Optimizing a Nanobody against a DUF5678 Domain-Containing Protein

The target is a DUF5678 domain-containing protein from Chloroflexota: MGIVLKEPTLVWQIEQLASQSTRPVEQVLEMAVRTYLDERECDAIHIETEAFWAMHDELLSKFTGQYVAMFHGDVIDYGPDASILEQRVRERLGLLPVLIAPVEPGPRRDLRWRGGRIEAAR
The starting nanobody, numbered sequentially along its chain: QVQLQESGGGLVQPGGSLRLSCAASGSISDFLVLGWYRQAPGKQRELVAAIGLFGRTRYADSVKGRFTISRDNAKNTVYLQMNSLKPEDTAVYYCTAGENGFGPDYWGQGTQVTVSS

Predicted starting complex, target first:
Amino acid sequence: MGIVLKEPTLVWQIEQLASQSTRPVEQVLEMAVRTYLDERECDAIHIETEAFWAMHDELLSKFTGQYVAMFHGDVIDYGPDASILEQRVRERLGLLPVLIAPVEPGPRRDLRWRGGRIEAAR
Amino acid sequence: QVQLQESGGGLVQPGGSLRLSCAASGSISDFLVLGWYRQAPGKQRELVAAIGLFGRTRYADSVKGRFTISRDNAKNTVYLQMNSLKPEDTAVYYCTAGENGFGPDYWGQGTQVTVSS
């Protein structure tokens, strides 16, 4: 069961780019798809980040000292250990973008996590 | 553990309205998601509406614009206002509560809603 590009102009353009760069067509296609998927993931995490900061005061009142998992603009899970929370969320949501962030007092800041979460890698 | 008890179901004509209530035996503020599901004869249970801890709502496409979920934390009660009812809304309606966003952990006994001429 394969994926087929049906748009002839697009196929021709990809073939021309591959020829001009001396690369296999499948490599050019893989690069394009990977770039698109990365952009979609980043856009999704940005949305969750904005939701997190928009509700930050409410999060502090309920979840201070814990991590929350944000999905589709709301809290879907929480816990004191980010790795355990991430594992639990991934078991249920797979590869779908989820923001896992600590709930701490203080002004808005970058939500970087060294554990290799999507928001941390940006 | 929480017990959920629905009320407000009944028989109504097409185009009519009903308001379902769900009384909880404990604080509804302890749950990340509260919701209503329904099950028509011969069909699977389906989500009708959900409301998050901080008030965000979600609706099935088939009821969007006609149904409104709300919550009253002081009364430990969840409501479903159902307007412009159609025969296809006929089902047993269940109140639900979830400790997380991955689906309900607790279910009420259900209340029958029948929309018929």

Every structure and every binding effect described here is a computer prediction; none of these proteins has been made or tested in the laboratory.

1. The first mutant carries S29I/L53Y and is compared with the starting design, the first parent. Binder Ser29, in CDR1, makes a hydrogen bond to target Lys62 through its backbone, while Leu53, in CDR2, packs against target Lys62 and Phe63. With S29I/L53Y in place, predicted binding falls, and the parent stays. Ile29 keeps the backbone bond, and binder Asn100 now packs on Asp77, but Tyr53 covers only Lys62. The lost contact with Phe63 may matter, though the two mutations are not separated.

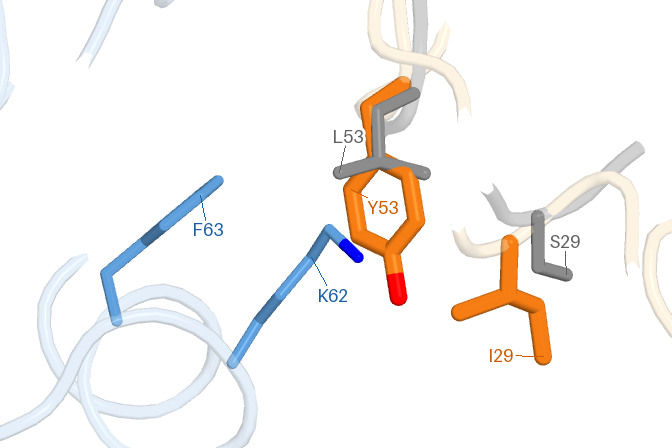
Close-up of S29I/L53Y near target Lys62 and Phe63, with old side chains gray, new ones orange and target residues blue. Throughout, dashed lines are the polar contacts of just the one model drawn; the text follows the consensus of the predictions, so the two can differ.

2. The next mutant is L32F. In the parent, Leu32 of CDR1 lies against the target strand, touching Val75, Ile76, Asp77 and Tyr78. It seems that L32F, when placed in the parent, is unfavorable to binding, according to the prediction, so the parent is kept. The model gives no reliable placement for Phe32, so its contacts cannot explain the result. Phenylalanine is as greasy as leucine but larger, and a poorer fit is only a possibility.

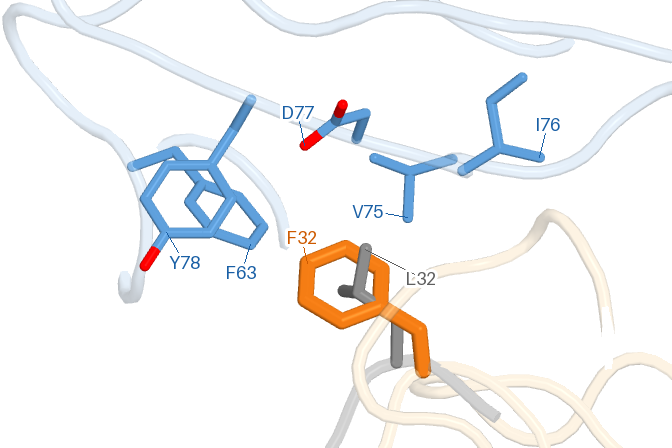
Close-up of L32F with target residues Phe63, Val75, Ile76, Asp77 and Tyr78.

3. This mutant pairs S29D with N100D. Ser29 contributes its backbone hydrogen bond to Lys62, and Asn100, in CDR3, makes only slight contact with Ile76 and Asp77. With S29D/N100D introduced, the predicted affinity of the binder for the target holds about steady, and the parent is not replaced. Asp29 keeps the backbone bond, and Asp100 touches the same two residues just as lightly. Probably neither side chain carries much of the binding, although small opposing effects could cancel.

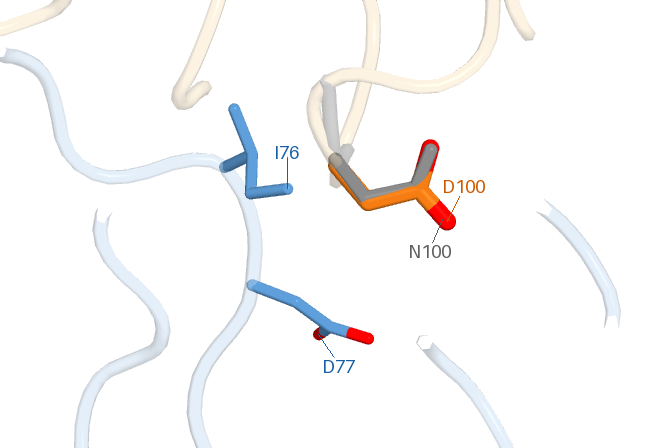
Close-up of N100D with target residues Ile76 and Asp77.

4. The mutant is F54L. Phe54, in CDR2, sits among Met55, Glu58, Leu59 and Phe63 of the target's helices and Val75 of its strand. With F54L in place, binding is predicted to fall, and the parent remains. The new side chain has no trustworthy modelled position. Leucine is still hydrophobic, but it is smaller and lacks the aromatic ring, so it likely covers less of this greasy surface.

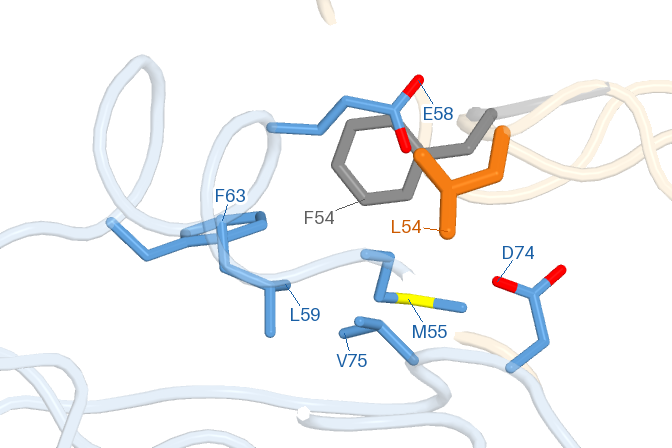
Close-up of F54L, laid onto the earlier design's pose, with target residues Met55, Glu58, Leu59, Phe63, Asp74 and Val75.

5. Two CDR3 glycines change together in G98D/G101A. Gly98 has no lasting contact with the target, whereas Gly101 forms a backbone-to-backbone hydrogen bond with Ile76. It seems that G98D/G101A, when placed in the parent, is unfavorable to predicted binding, and the parent stands. Neither new residue is placed with confidence. Alanine's added methyl group may disturb the close backbone pairing, but the new charge at position 98 could equally be responsible.

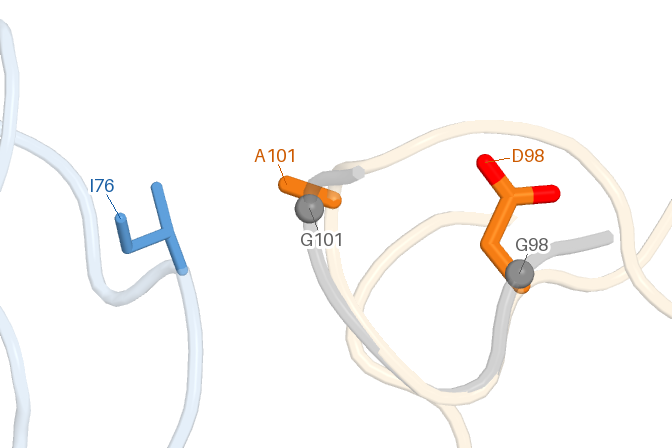
Close-up of G98D/G101A with target residue Ile76.

6. The mutant is F102R. Phe102, in CDR3, packs against Ile76, Asp77, Val89, Arg92 and Leu93, and its backbone hydrogen-bonds to Arg92. With F102R introduced, the predicted affinity of the binder for the target falls sharply, and the parent is retained. The model cannot settle where Arg102 goes. A likely reason is that a positive charge replaces a greasy ring beside the target's own positive Arg92.

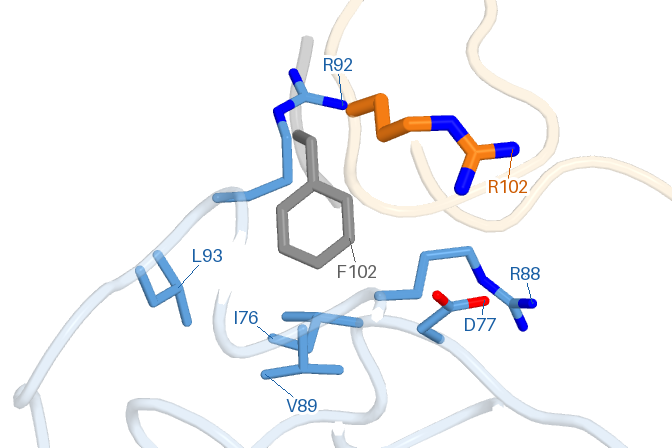
Close-up of F102R, laid onto the earlier design's pose, with target residues Ile76, Asp77, Arg88, Val89, Arg92 and Leu93.

7. This mutant joins F54R to G101L. Phe54 fills the greasy patch around Met55, Leu59, Phe63 and Val75, also touching Glu58, and Gly101 pairs its backbone with that of Ile76. With F54R/G101L in place, binding is predicted to fall by a large margin, so the parent carries on. Both new side chains lack a dependable pose. Arginine's charge suits a hydrophobic patch poorly, and leucine adds bulk where glycine had none; the shares of the two cannot be told apart.

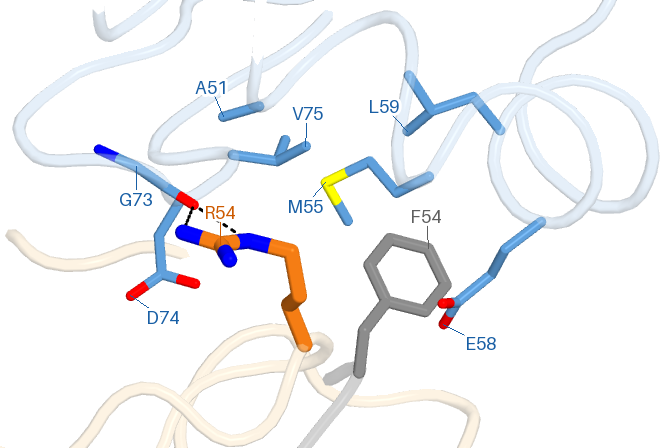
Close-up of F54R with target residues Ala51, Met55, Glu58, Leu59, Gly73, Asp74 and Val75.

8. Neighboring CDR3 residues change in N100R/G101R. Asn100 grazes Ile76 and Asp77, and Gly101 holds the backbone bond to Ile76. It seems that N100R/G101R, when placed in the parent, is strongly unfavorable to binding, as predicted, and the parent stays. Neither arginine has a clear modelled position. A positive charge near Asp77 might have been expected to help, so the added bulk is a plausible culprit, but the pair leaves this open.

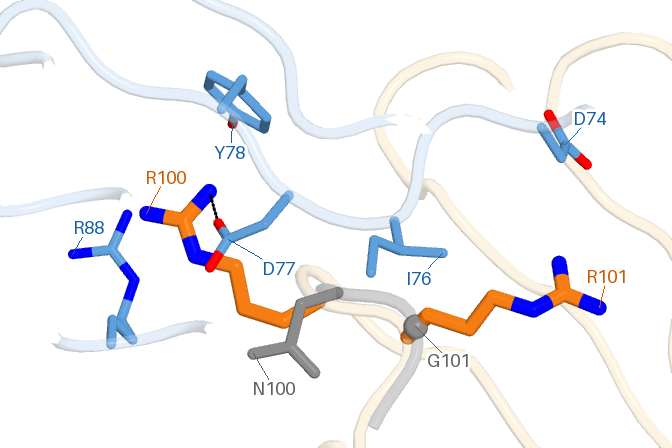
Close-up of N100R/G101R with target residues Asp74, Ile76, Asp77, Tyr78 and Arg88.

9. The mutant is F102K, at the position where Phe102 packs on Ile76, Asp77, Val89, Arg92 and Leu93 and bonds to Arg92 through its backbone. With F102K introduced, the affinity of the binder for the target is predicted to fall steeply, and the parent is unchanged. Lys102 has no well-defined pose. As with arginine, the probable trouble is a positive charge near Arg92 in place of an aromatic ring.

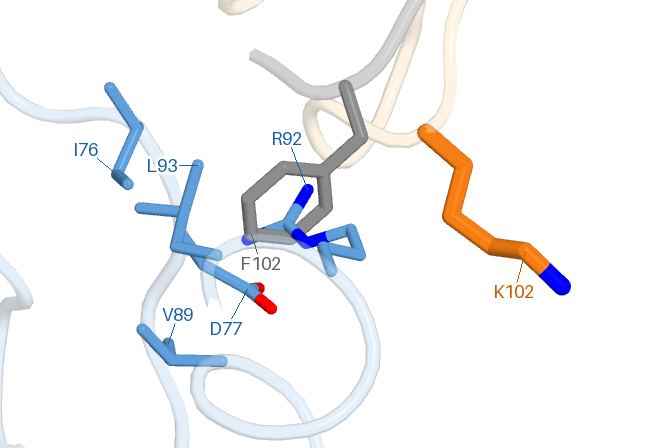
Close-up of F102K with target residues Ile76, Asp77, Val89, Arg92 and Leu93.

10. This mutant combines D30I in CDR1 with G52L in CDR2. Asp30 lightly touches Lys62, and Gly52 lightly touches Asp74. With D30I/G52L in place, predicted binding falls, and the parent holds. Ile30 still makes only slight contact, while Leu52 packs on Asp74. Binder Arg56 and Arg58 both form salt bridges with Asp74, though Arg56 gives up its packing on Gly73 and Asp74. These gains do not explain a loss; perhaps greasy side chains are poor partners for charged Lys62 and Asp74.

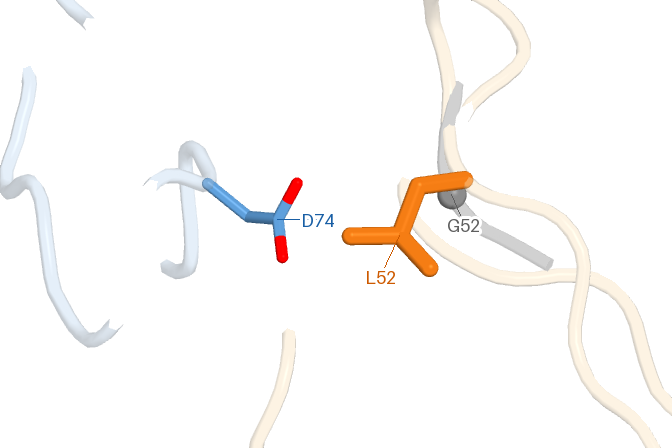
Close-up of G52L with target residue Asp74.

11. The mutant is F102Y. Phe102 packs on Ile76, Asp77, Val89, Arg92 and Leu93, with its backbone bonded to Arg92. It seems that F102Y, when placed in the parent, is favorable to binding by prediction, and this mutant becomes the new parent. Tyr102 keeps all the packing and gains a hydrogen bond to Asp77, while the backbone bond to Arg92 is no longer seen. Asp30 now forms a salt bridge with Lys62; Ser29 loses its bond there, and Leu32 its packing on Asp77. The likely benefit is a polar hydroxyl added to a ring that still covers the greasy surface.

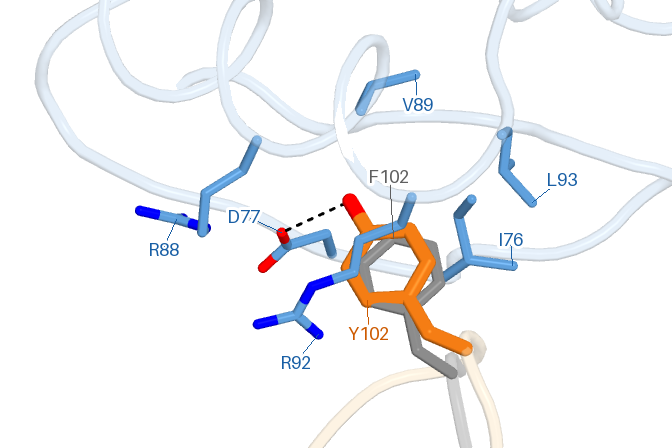
Close-up of F102Y with target residues Ile76, Asp77, Arg88, Val89, Arg92 and Leu93.

12. The mutant is Y102I. In the new parent, Tyr102 packs on Ile76, Asp77, Val89, Arg92 and Leu93 and hydrogen-bonds to Asp77. With Y102I introduced, the predicted affinity of the binder for the target falls far below the parent's, and the parent stays. Ile102 cannot be placed reliably. Isoleucine is hydrophobic but has neither ring nor hydroxyl, which suggests that greasiness alone is not enough here.

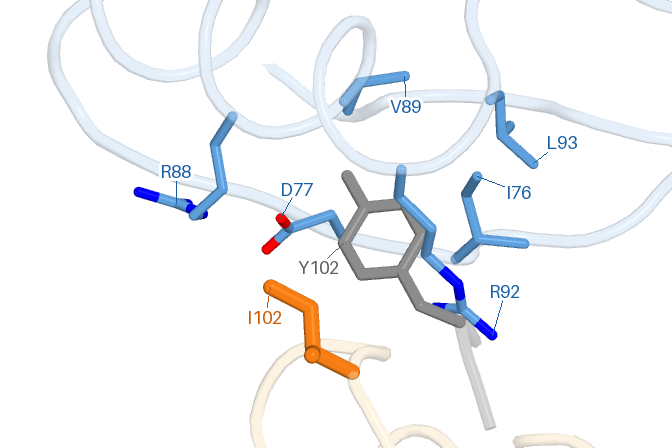
Close-up of Y102I with target residues Ile76, Asp77, Arg88, Val89, Arg92 and Leu93.

13. This mutant carries L32F/V33L, both in CDR1. Leu32 packs on Val75, Ile76 and Tyr78, and Val33 has no steady contact with the target. With L32F/V33L in place, binding is predicted to rise, and the mutant becomes the parent. Phe32 reaches Phe63, Val75, Ile76, Asp77 and Tyr78, and Phe54 gains packing on Lys62 and Val75; Leu33 still touches nothing steadily. The larger aromatic surface probably helps. L32F alone is predicted to hurt the starting design, but here both Leu33 and Tyr102 are present, so what makes the difference is unresolved.

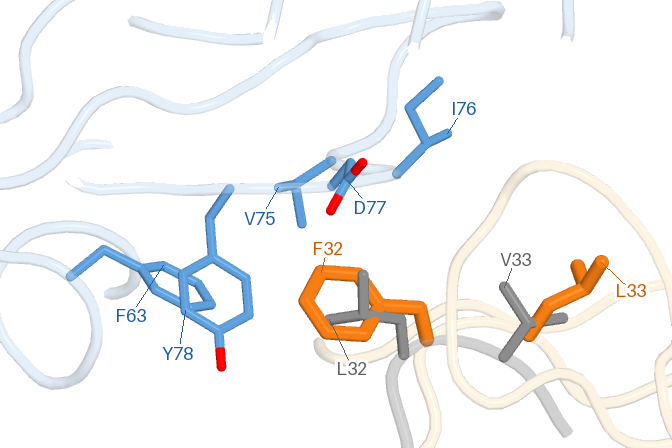
Close-up of L32F/V33L with target residues Phe63, Val75, Ile76, Asp77 and Tyr78.

14. The mutant is G52P. Gly52, in CDR2, makes only slight contact with Asp74. It seems that G52P, when placed in the parent, is highly unfavorable to predicted binding, and the parent is kept. Pro52 packs on Asp74, Arg58 forms a salt bridge with it, and Arg56 bonds to it through its backbone; Phe54 pairs its backbone with Val75. In exchange, Leu53 loses Lys62 and Phe63, and Phe54 loses Met55. Rigid proline may reshape the loop at the cost of this packing.

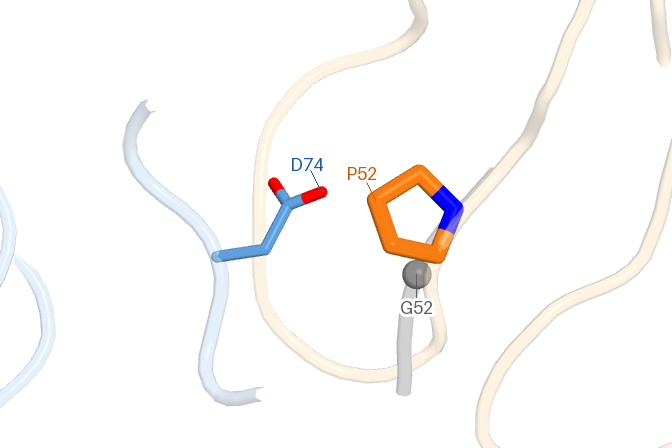
Close-up of G52P with target residue Asp74.

15. The mutant is G101I, a single change at the glycine whose backbone hydrogen-bonds with that of Ile76. With G101I introduced, the affinity of the binder for the target is predicted to drop heavily, and the parent remains. No firm pose emerges for Ile101. Because nothing else changes, the loss belongs to this position, and the likely cause is a bulky side chain where the backbones meet closely.

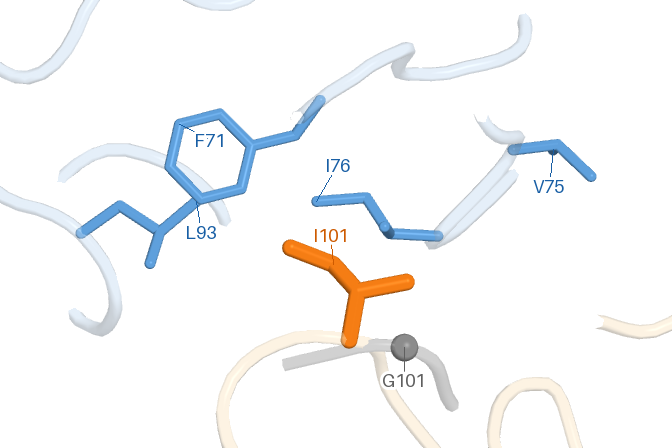
Close-up of G101I, laid onto the earlier design's pose, with target residues Phe71, Val75, Ile76 and Leu93.

16. The mutant is F54R. In the parent, Phe54 packs on Met55, Glu58, Leu59, Lys62, Phe63 and Val75. With F54R in place, binding is predicted to fall drastically, and the parent is not displaced. Arg54 has no convincing modelled position. Glu58 could in principle attract arginine, but that evidently does not make up for losing a greasy ring in a mostly hydrophobic patch.

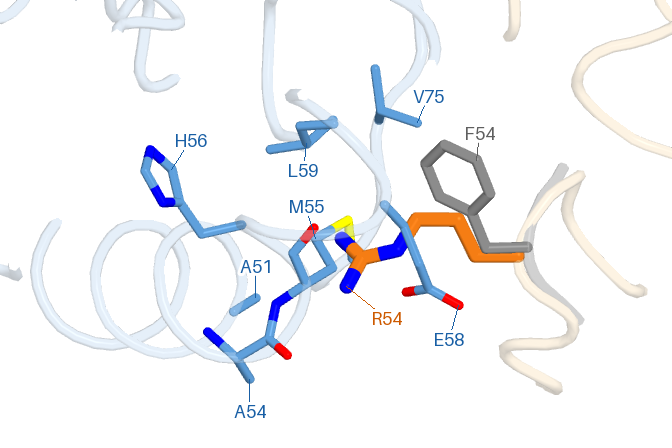
Close-up of F54R, laid onto the earlier design's pose, with target residues Ala51, Ala54, Met55, His56, Glu58, Leu59 and Val75.

The best design overall is therefore the mutant carrying F102Y and L32F/V33L. It is predicted to bind far better than the starting design, with moderate confidence in its modelled interface: QVQLQESGGGLVQPGGSLRLSCAASGSISDFFLLGWYRQAPGKQRELVAAIGLFGRTRYADSVKGRFTISRDNAKNTVYLQMNSLKPEDTAVYYCTAGENGYGPDYWGQGTQVTVSS

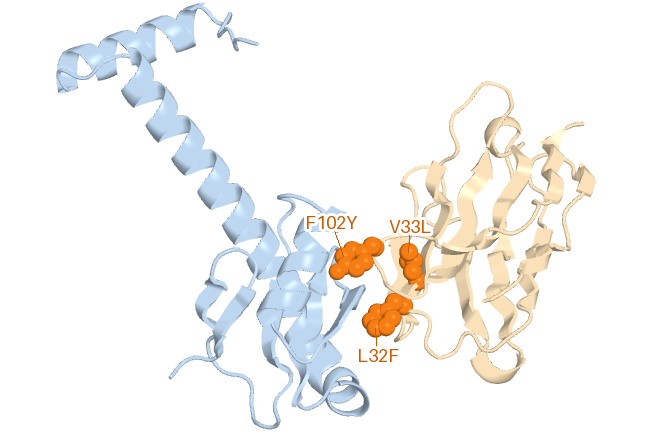
The whole final complex, with the target pale blue, the binder pale orange and the side chains that differ from the start shown as orange spheres.

What does this target want from a binder? The predictions favor aromatic side chains against the greasy surface formed by its helices and the strand from Val75 to Tyr78. Position 102 matters greatly: tyrosine is preferred, phenylalanine is acceptable, and arginine, lysine and isoleucine are all costly. Position 54 wants phenylalanine; leucine weakens predicted binding, and arginine ruins it. Position 32 wants a hydrophobic residue, with phenylalanine favored only alongside Leu33 and Tyr102, so it should not be treated as a stand-alone improvement.

Position 101 is best left as glycine. Isoleucine alone is very damaging, and alanine, leucine and arginine also do badly, though always with a second mutation. Gly52 is likewise worth keeping: proline is harmful by itself, while leucine is tested only together with D30I. Leu53 packs usefully on Lys62 and Phe63, and the one mutant that replaces it does worse, again in a pair.

Charge should be matched to its surroundings. An acid at position 30 can pair with Lys62, and Arg56 and Arg58 sit near Glu58, His72 and Asp74, although neither arginine is itself varied. Positions 29 and 100 appear to tolerate aspartate. The main things to avoid are positive charge in the greasy patches, bulk at Gly101 and rigidity at Gly52. A new contact is not proof of a gain, since some mutants add several and are still predicted to bind worse.